# Nanobody variants against a bacterial carbonic anhydrase

Target, a bacterial carbonic anhydrase: MSHICDAIVVCCIDFRFQKFIRDWTDKNLAGKTFDLVGYAGSTKDLDTILKQIDISVRLHRITRVVLIHHEECGAYGSESTPDRHRNDLFKAKSSILSLNPHLTVDLYYLTLSGEFISVSNP

Starting nanobody, numbered sequentially along the chain: QVQLVESGGGLVQAGGSLRLSCAASGFTSSIFLMAWFRRAPGKEREFVAAIYWSEGPTFYTDSVKGRFTISRDHAKNTVSLQMNSLRPEDTAVYYCATVLEDDNLLYWGQGTRVTVSA

Structure prediction before any mutation:
Amino acid sequence: MSHICDAIVVCCIDFRFQKFIRDWTDKNLAGKTFDLVGYAGSTKDLDTILKQIDISVRLHRITRVVLIHHEECGAYGSESTPDRHRNDLFKAKSSILSLNPHLTVDLYYLTLSGEFISVSNP
Amino acid sequence: QVQLVESGGGLVQAGGSLRLSCAASGFTSSIFLMAWFRRAPGKEREFVAAIYWSEGPTFYTDSVKGRFTISRDHAKNTVSLQMNSLRPEDTAVYYCATVLEDDNLLYWGQGTRVTVSA
């Protein structure tokens, strides 16, 4: 079995969202393999997240990065606004593409009701 | 010193074909990924195609899928870009780029000009 997988999924550790994320990956990554990173605040600690993504690129030759932030993130505290999450997701995408221009980077804001809102370029 | 030398650019009519090549030398570790970028007049440099050097998929930007094919020759340390069904909007300076296994720097060639006339 080769060490090649299709994607990396990056999300927060928040227990309220894990079933939504599993359901999403079961549907949208059906038949595919992916690495998974759960880290408090997701891309909020961008340096740490970039290191994890680099590992997936170098070892598993991924093609796609899925970045998920969620509504009412405890790691953001009072700054957990849709605008702050959108800005951080876009910053992460720009940083990822600067060294990995070949990757697809998909950005989502996940609501408490389980809706994955696609974040587009500003 | 890592060196990337592009060749194969030129003037071609719309609907025609060109094959670009890029020879890599001067590296101290193995090539991880080779890529092509292009910069059209007045625009920023954009990704065109990439290939993992060993095992792995190839990549293409949407506007070139089905028309461009990236390939590699391990013996010559070259990457090539076969460009078919060329359009005027493909006019650009095409740059070769590489990433090596043991660093995270993107190395660049000098570029080769491709002009597609209507």
């Amino acid at each position: 079995m080769s060490h090649i997988c299709d994607a990396i999924v990056v999300c927060c550790i928040d227990f309220r969202f894990q079933k939504f994320i599993r359901d999403w990956t079961d549907k949208n990554l059906a038949g595919k393999t992916f690495d998974l990173v759960g880290y408090a605040g997701s891309t909020k600690d961008l340096d740490t997240i970039l290191k994890q993504i680099d590992i997936s690129v170098r070892l598993h030759r991924i093609t796609r990065v899925v970045l998920i932030h969620h509504e009412e993130c405890g790691a953001y505290g009072s700054e957990s606004t849709p605008d702050r999450h959108r800005n951080d997701l876009f910053k992460a995408k720009s940083s990822i593409l600067s060294l990995n221009p070949h990757l697809t980077v998909d950005l989502y804001y996940l609501t408490l009701s389980g809706e994955f809102i696609s974040v587009s370029n500003p | 010193q890592v060196q990337l030398v592009e060749s194969g650019g030129g003037l071609v009519q719309a609907g025609g074909s060109l094959r670009l090549s890029c020879a890599a030398s001067g590296f101290t570790s193995s090539i991880f990924l080779m890529a092509w970028f292009r910069r059209a007049p007045g625009k920023e440099r954009e990704f065109v195609a990439a290939i993992y050097w060993s095992e792995g998929p190839t990549f293409y930007t949407d506007s070139v899928k089905g028309r461009f094919t990236i390939s590699r020759d391990h013996a010559k340390n070259t990457v090539s870009l076969q460009m078919n069904s060329l359009r005027p909007e493909d006019t650009a300076v095409y740059y070769c780029a590489t990433v090596l296994e043991d660093d995270n720097l993107l190395y660049w060639g000098q570029g080769t000009r491709v002009t597609v006339s209507a």

All structures and binding effects here are inferred by computation, not measured.

## 1. What do E55L and F59L do together?

Binder Glu55 touches target Ile4 and hydrogen-bonds through its backbone to target Arg61, while binder Phe59 rests against target Thr63 and His102.

Prediction: The pair is computed to be unfavorable, so the starting design remains the current lead. The mutant has no reliably modelled binding position, leaving its contacts unknown.

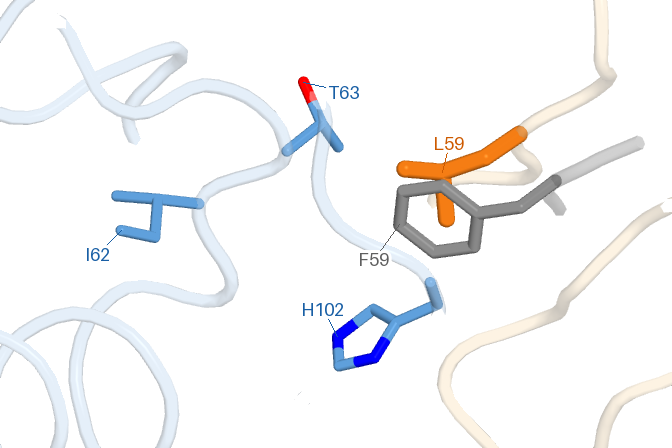
F59L beside target Ile62, Thr63 and His102, with the old side chain gray, the new one orange and target residues blue. Only one of the repeated predictions is pictured each time, with dashes for its possible hydrogen bonds; the discussion ignores those that don't recur across predictions.

## 2. How do F32L and L100K fare?

Binder Phe32 lies against target Val57, Arg58 and Arg61, and the backbone of binder Leu100 hydrogen-bonds to that Arg58.

Prediction: Predicted affinity is lower, and the mutant's placement is uncertain. A lost ring or added positive charge near the arginines could be responsible.

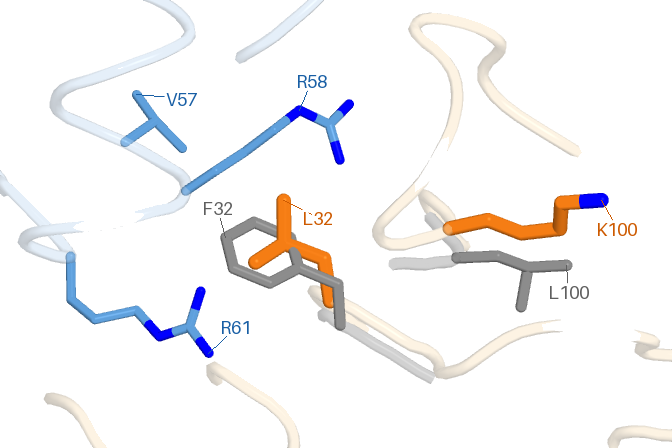
F32L and L100K with target Val57, Arg58 and Arg61.

## 3. What about Y52V with F59W?

Binder Tyr52 leans on target Arg61 and hydrogen-bonds to target His102 and the Ile62 backbone. Binder Phe59 meets target Thr63 and His102.

Prediction: These replacements are predicted to impair binding. No dependable complex emerges to show which is at fault.

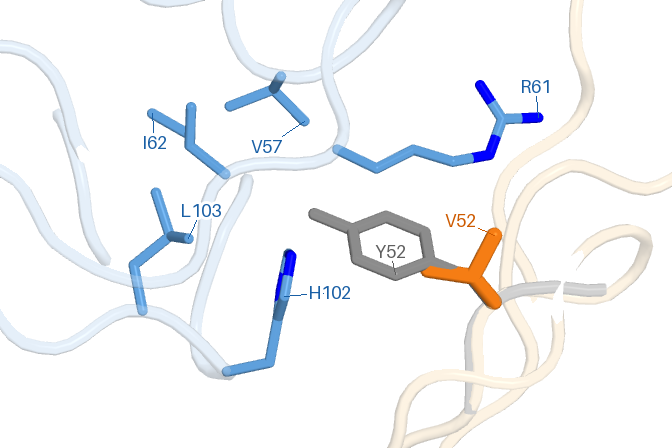
Y52V overlaid on the current lead's pose, near target Arg61, Ile62 and His102.

## 4. Do A50Y and E55Y suit the site?

Binder Ala50 only grazes target His102, while binder Glu55 contacts target Ile4 and Arg61.

Prediction: Computed affinity falls, with no settled binding geometry. Either tyrosine's bulk or the loss of negative charge might be the cause.

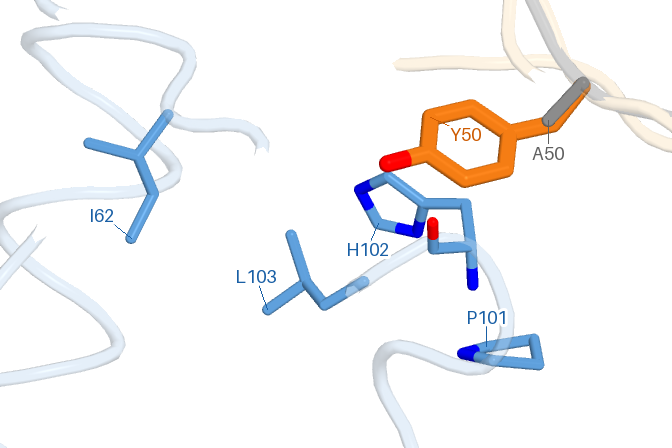
A50Y overlaid on the current lead's pose, near target Pro101 and His102.

## 5. What follows from Y52D and N104W?

Binder Tyr52 contacts target Arg61, Ile62 and His102, and binder Asn104 brushes target Arg58 and Leu99.

Prediction: The mutant is expected to bind more weakly, and cannot be placed reliably. Aspartate may be too short and polar to stand in for the ring, though the tryptophan could also be to blame.

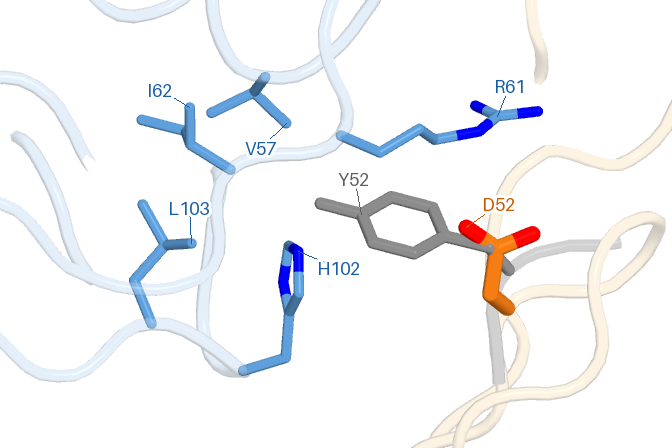
Y52D with target Arg61, Ile62 and His102.

## 6. What does Y52R do alone?

Arginine replaces the binder tyrosine that spans target Arg61, Ile62 and His102.

Prediction: Y52R is computed to be unfavorable. Its contacts are unresolved, but repulsion from target Arg61 is a plausible reason.

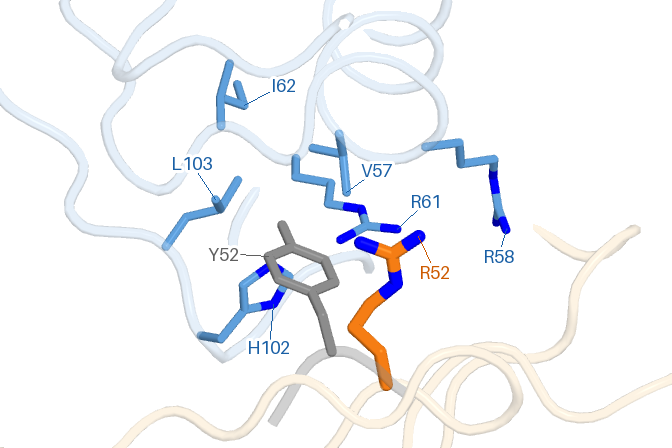
Y52R with target Arg58, Arg61 and His102.

## 7. How do A50Q and N104I compare?

Both original binder residues make only glancing contact, Ala50 with target His102 and Asn104 with target Arg58 and Leu99.

Prediction: Predicted affinity is lower than the current lead's. The bound arrangement is unclear, and such slight original contacts do not explain the loss.

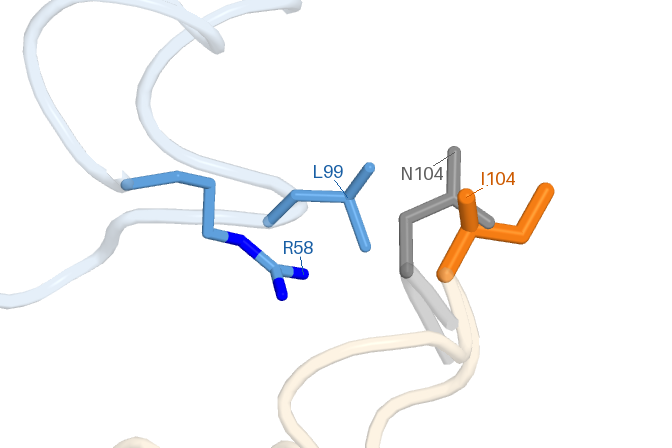
N104I overlaid on the current lead's pose, near target Arg58 and Leu99.

## 8. What happens with L33Q and G56I?

Binder Leu33 sits against target His102, and binder Gly56 just reaches target Ile4.

Prediction: The pair is predicted to impair binding and yields no trustworthy complex. Glutamine may weaken a nonpolar contact, or isoleucine may strain a loop that relies on glycine's flexibility.

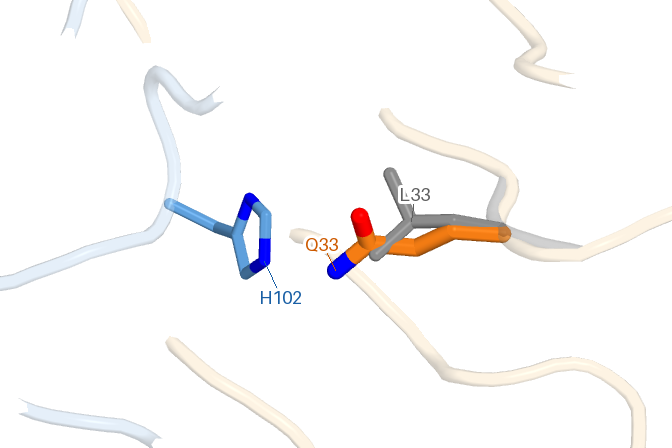
L33Q overlaid on the current lead's pose, beside target His102.

## 9. What is the effect of F32Y with N104P?

Binder Phe32 contacts target Val57, Arg58 and Arg61, while binder Asn104 skims target Arg58 and Leu99.

Prediction: Modelled binding weakens, and the mutant's position is uncertain. The added hydroxyl may fit poorly, or proline may distort the binder's CDR3 loop.

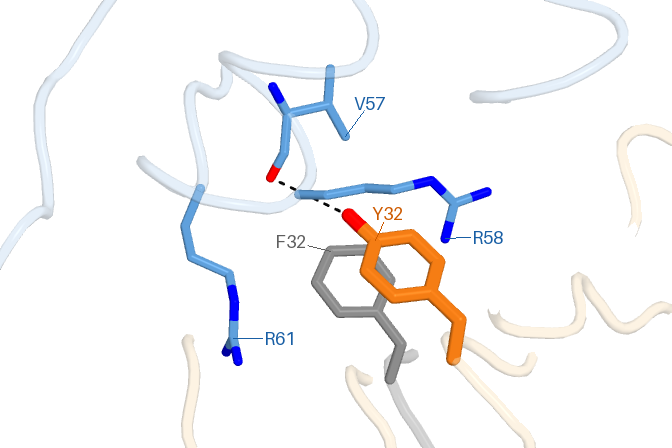
F32Y with target Val57, Arg58 and Arg61.

## 10. Where do Y52L and E55D rank?

Both replacements shorten binder side chains: Tyr52 reaches target Arg61, Ile62 and His102, and Glu55 reaches target Ile4 and Arg61.

Prediction: Predicted affinity is essentially unchanged, and the current lead stays. Binder Leu52 only grazes target His102, binder Asp55 hardly meets target Arg61, and binder Pro57 loses its contact with target Thr63. The tyrosine's hydrogen bonds therefore seem dispensable, at least in this pairing.

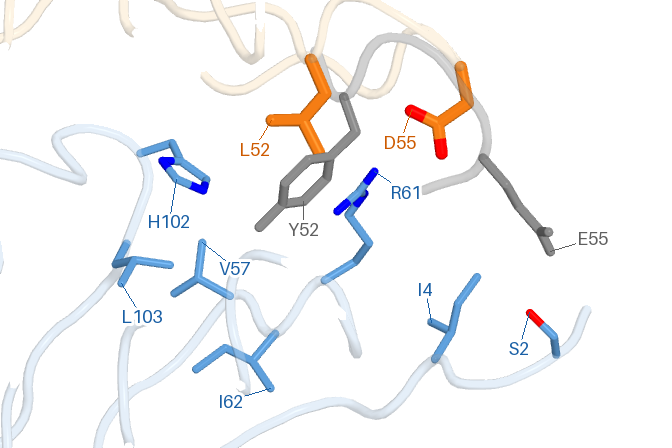
Y52L and E55D with target Ile4, Arg61 and His102.

## 11. What does E55L do by itself?

Leucine removes the charge from binder Glu55, which touches target Ile4 and makes a backbone hydrogen bond to target Arg61.

Prediction: E55L is computed to be unfavorable, with no clear bound arrangement. Since aspartate is tolerated in mutant 10, negative charge near target Arg61 may be what matters.

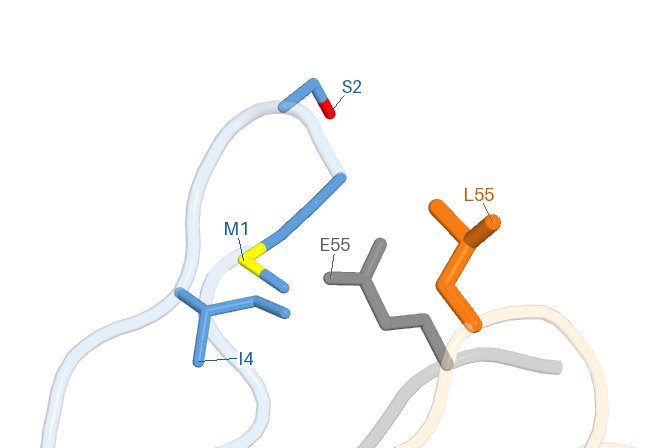
E55L with target Met1, Ser2 and Ile4.

## 12. How do V99R and L105H fare in CDR3?

Binder Val99 lightly touches target Arg58, and binder Leu105 has no consistent target contact.

Prediction: Predicted affinity is much higher, and this mutant becomes the current lead. Binder Arg99 forms a salt bridge with target Asp54, lies against target Leu99 and hydrogen-bonds to target Asn100. Binder His105 brushes target Leu99, and binder Leu106 gains contact with target Pro101.

Arginine's long reach and charged tip probably bring enough to outweigh the like charge of nearby target Arg58, although neither replacement is tested alone.

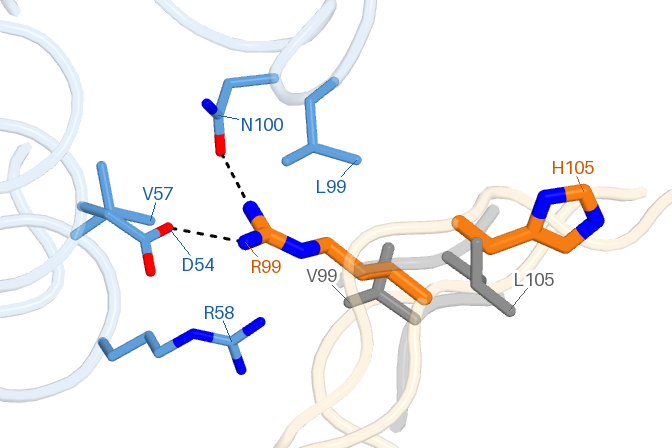
V99R and L105H with target Asp54, Arg58, Leu99 and Asn100.

## 13. What comes of Y52G and P57I?

In the current lead, binder Tyr52 rests against target Arg61 and His102, hydrogen-bonding to the latter and to the target's Ile62 backbone. Binder Pro57 meets target Thr63.

Prediction: The combination is predicted to impair binding. Neither new residue holds a target contact, and binder Asn104 loses its packing against target Leu99. New contacts, from binder Leu33 to target Pro101 and binder Arg99 to target Arg58, apparently cannot compensate.

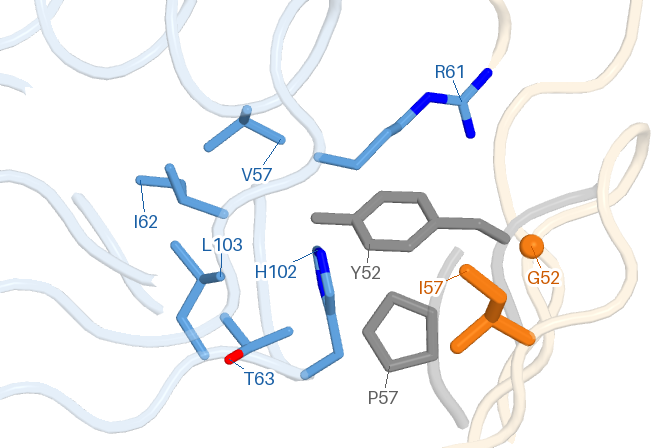
Y52G and P57I with target Arg61, Thr63 and His102.

## 14. What about Y52W with F59S?

These two binder rings share target His102. Tyr52 also contacts target Arg61 and Ile62, and Phe59 contacts target Thr63.

Prediction: Computed affinity drops sharply, and no reliable complex is found. Tryptophan may crowd the site, or serine may be too small to cover the surface beneath the phenylalanine.

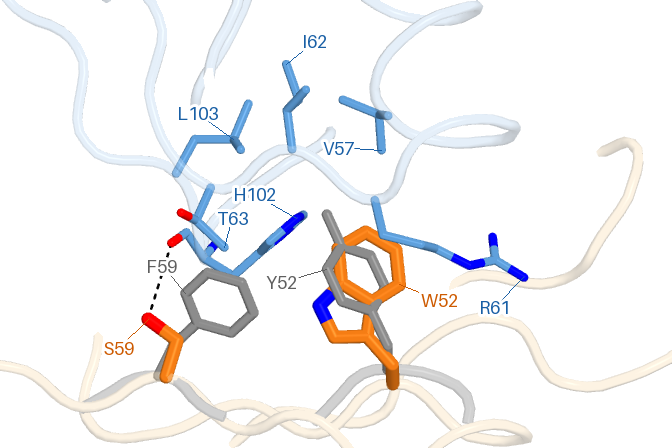
Y52W and F59S with target Arg61, Thr63 and His102.

## 15. How does D103A affect binding?

Binder Asp103 hydrogen-bonds to target Arg58 through its backbone.

Prediction: D103A is predicted to improve binding and joins the current lead. Binder Ala103 only skims target Leu99, and binder Asn104 no longer rests against that leucine. These contacts do not explain the gain; perhaps alanine avoids the cost of partly burying a charge.

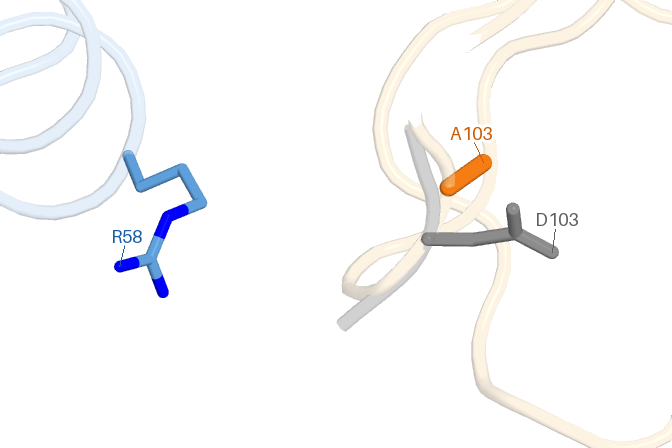
D103A beside target Arg58.

## 16. What do G56Y and R99K change?

Binder Gly56 grazes target Ile4. Binder Arg99 engages target Asp54, Leu99 and Asn100, close to target Arg58.

Prediction: The pair is computed to be strongly unfavorable and is not kept. Binder Lys99, still near target Arg58, retains the salt bridge to target Asp54 and hydrogen-bonds to target Asn100 and the Leu99 backbone. The backbones of binder Leu100 and Ala103 gain hydrogen bonds to target Arg58. Binder Tyr56 finds no steady partner, and binder Glu55 loses its packing against target Ile4.

The contacts do not account for so large a loss. Arginine's broader tip or glycine's flexibility may matter.

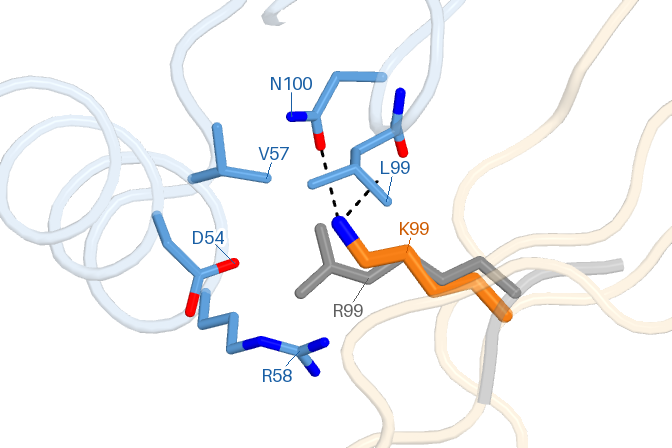
R99K with target Asp54, Arg58, Leu99 and Asn100.

## 17. How does Y52L fare alongside P57T?

Binder Tyr52 still contacts target Arg61, Ile62 and His102, and binder Pro57 touches target Thr63.

Prediction: Predicted affinity is higher, making this the current lead. Binder Leu52 just reaches target His102, and binder Thr57 makes no lasting contact. Binder Phe32 and Phe47 lose contact with target Arg58 and His102, respectively.

In return, binder Glu55 leaves target Ile4 to lie along target Arg61 in a salt bridge, and binder Leu106 gains contact with target Leu99. Together, the replacements may let the CDR2 loop shift to pair those charges.

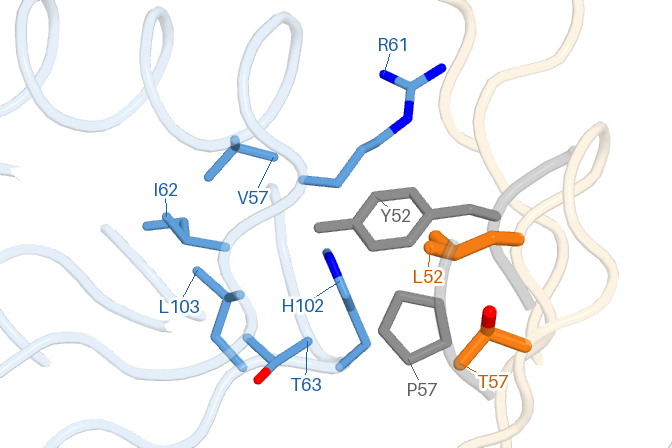
Y52L and P57T with target Arg61, Thr63 and His102.

## What does this target want from a binder?

Mutant 17 is the best overall, with much higher predicted affinity than the start and a confidently modelled interface. It carries Y52L, P57T, V99R, D103A and L105H.

Its sequence: QVQLVESGGGLVQAGGSLRLSCAASGFTSSIFLMAWFRRAPGKEREFVAAILWSEGTTFYTDSVKGRFTISRDHAKNTVSLQMNSLRPEDTAVYYCATRLEDANHLYWGQGTRVTVSA

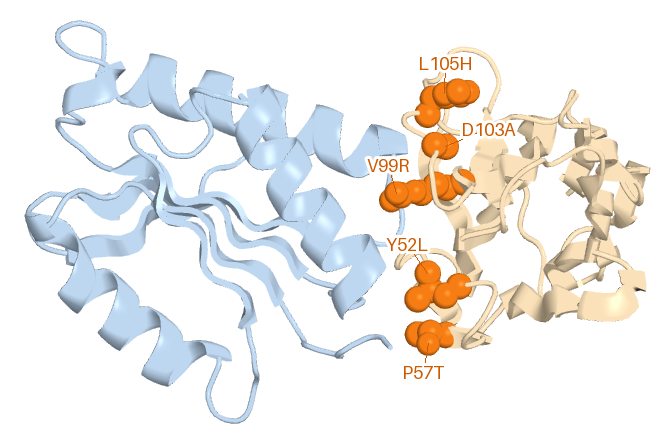
The final complex, with the target pale blue, the binder pale orange and side chains that differ from the start as orange spheres.

The predictions favor complementary charges: binder Arg99 facing target Asp54, and binder Glu55 facing target Arg61. Around these they favor aromatic and aliphatic side chains. Binder Phe32 covers target Val57 and Arg61, binder Phe37, Phe47 and Leu106 gather around target Pro101, and binder Leu33 and Phe59 meet target His102. They also favor alanine at binder position 103, and leucine at 52 when paired with threonine at 57.

The clearest binder replacements to avoid are Y52R and E55L, each computed to be unfavorable alone. Less certainly, because the evidence comes from pairs, the predictions favor leaving binder Phe32, Leu33, Ala50, Gly56, Phe59 and Asn104 in place, and keeping arginine over lysine at binder position 99.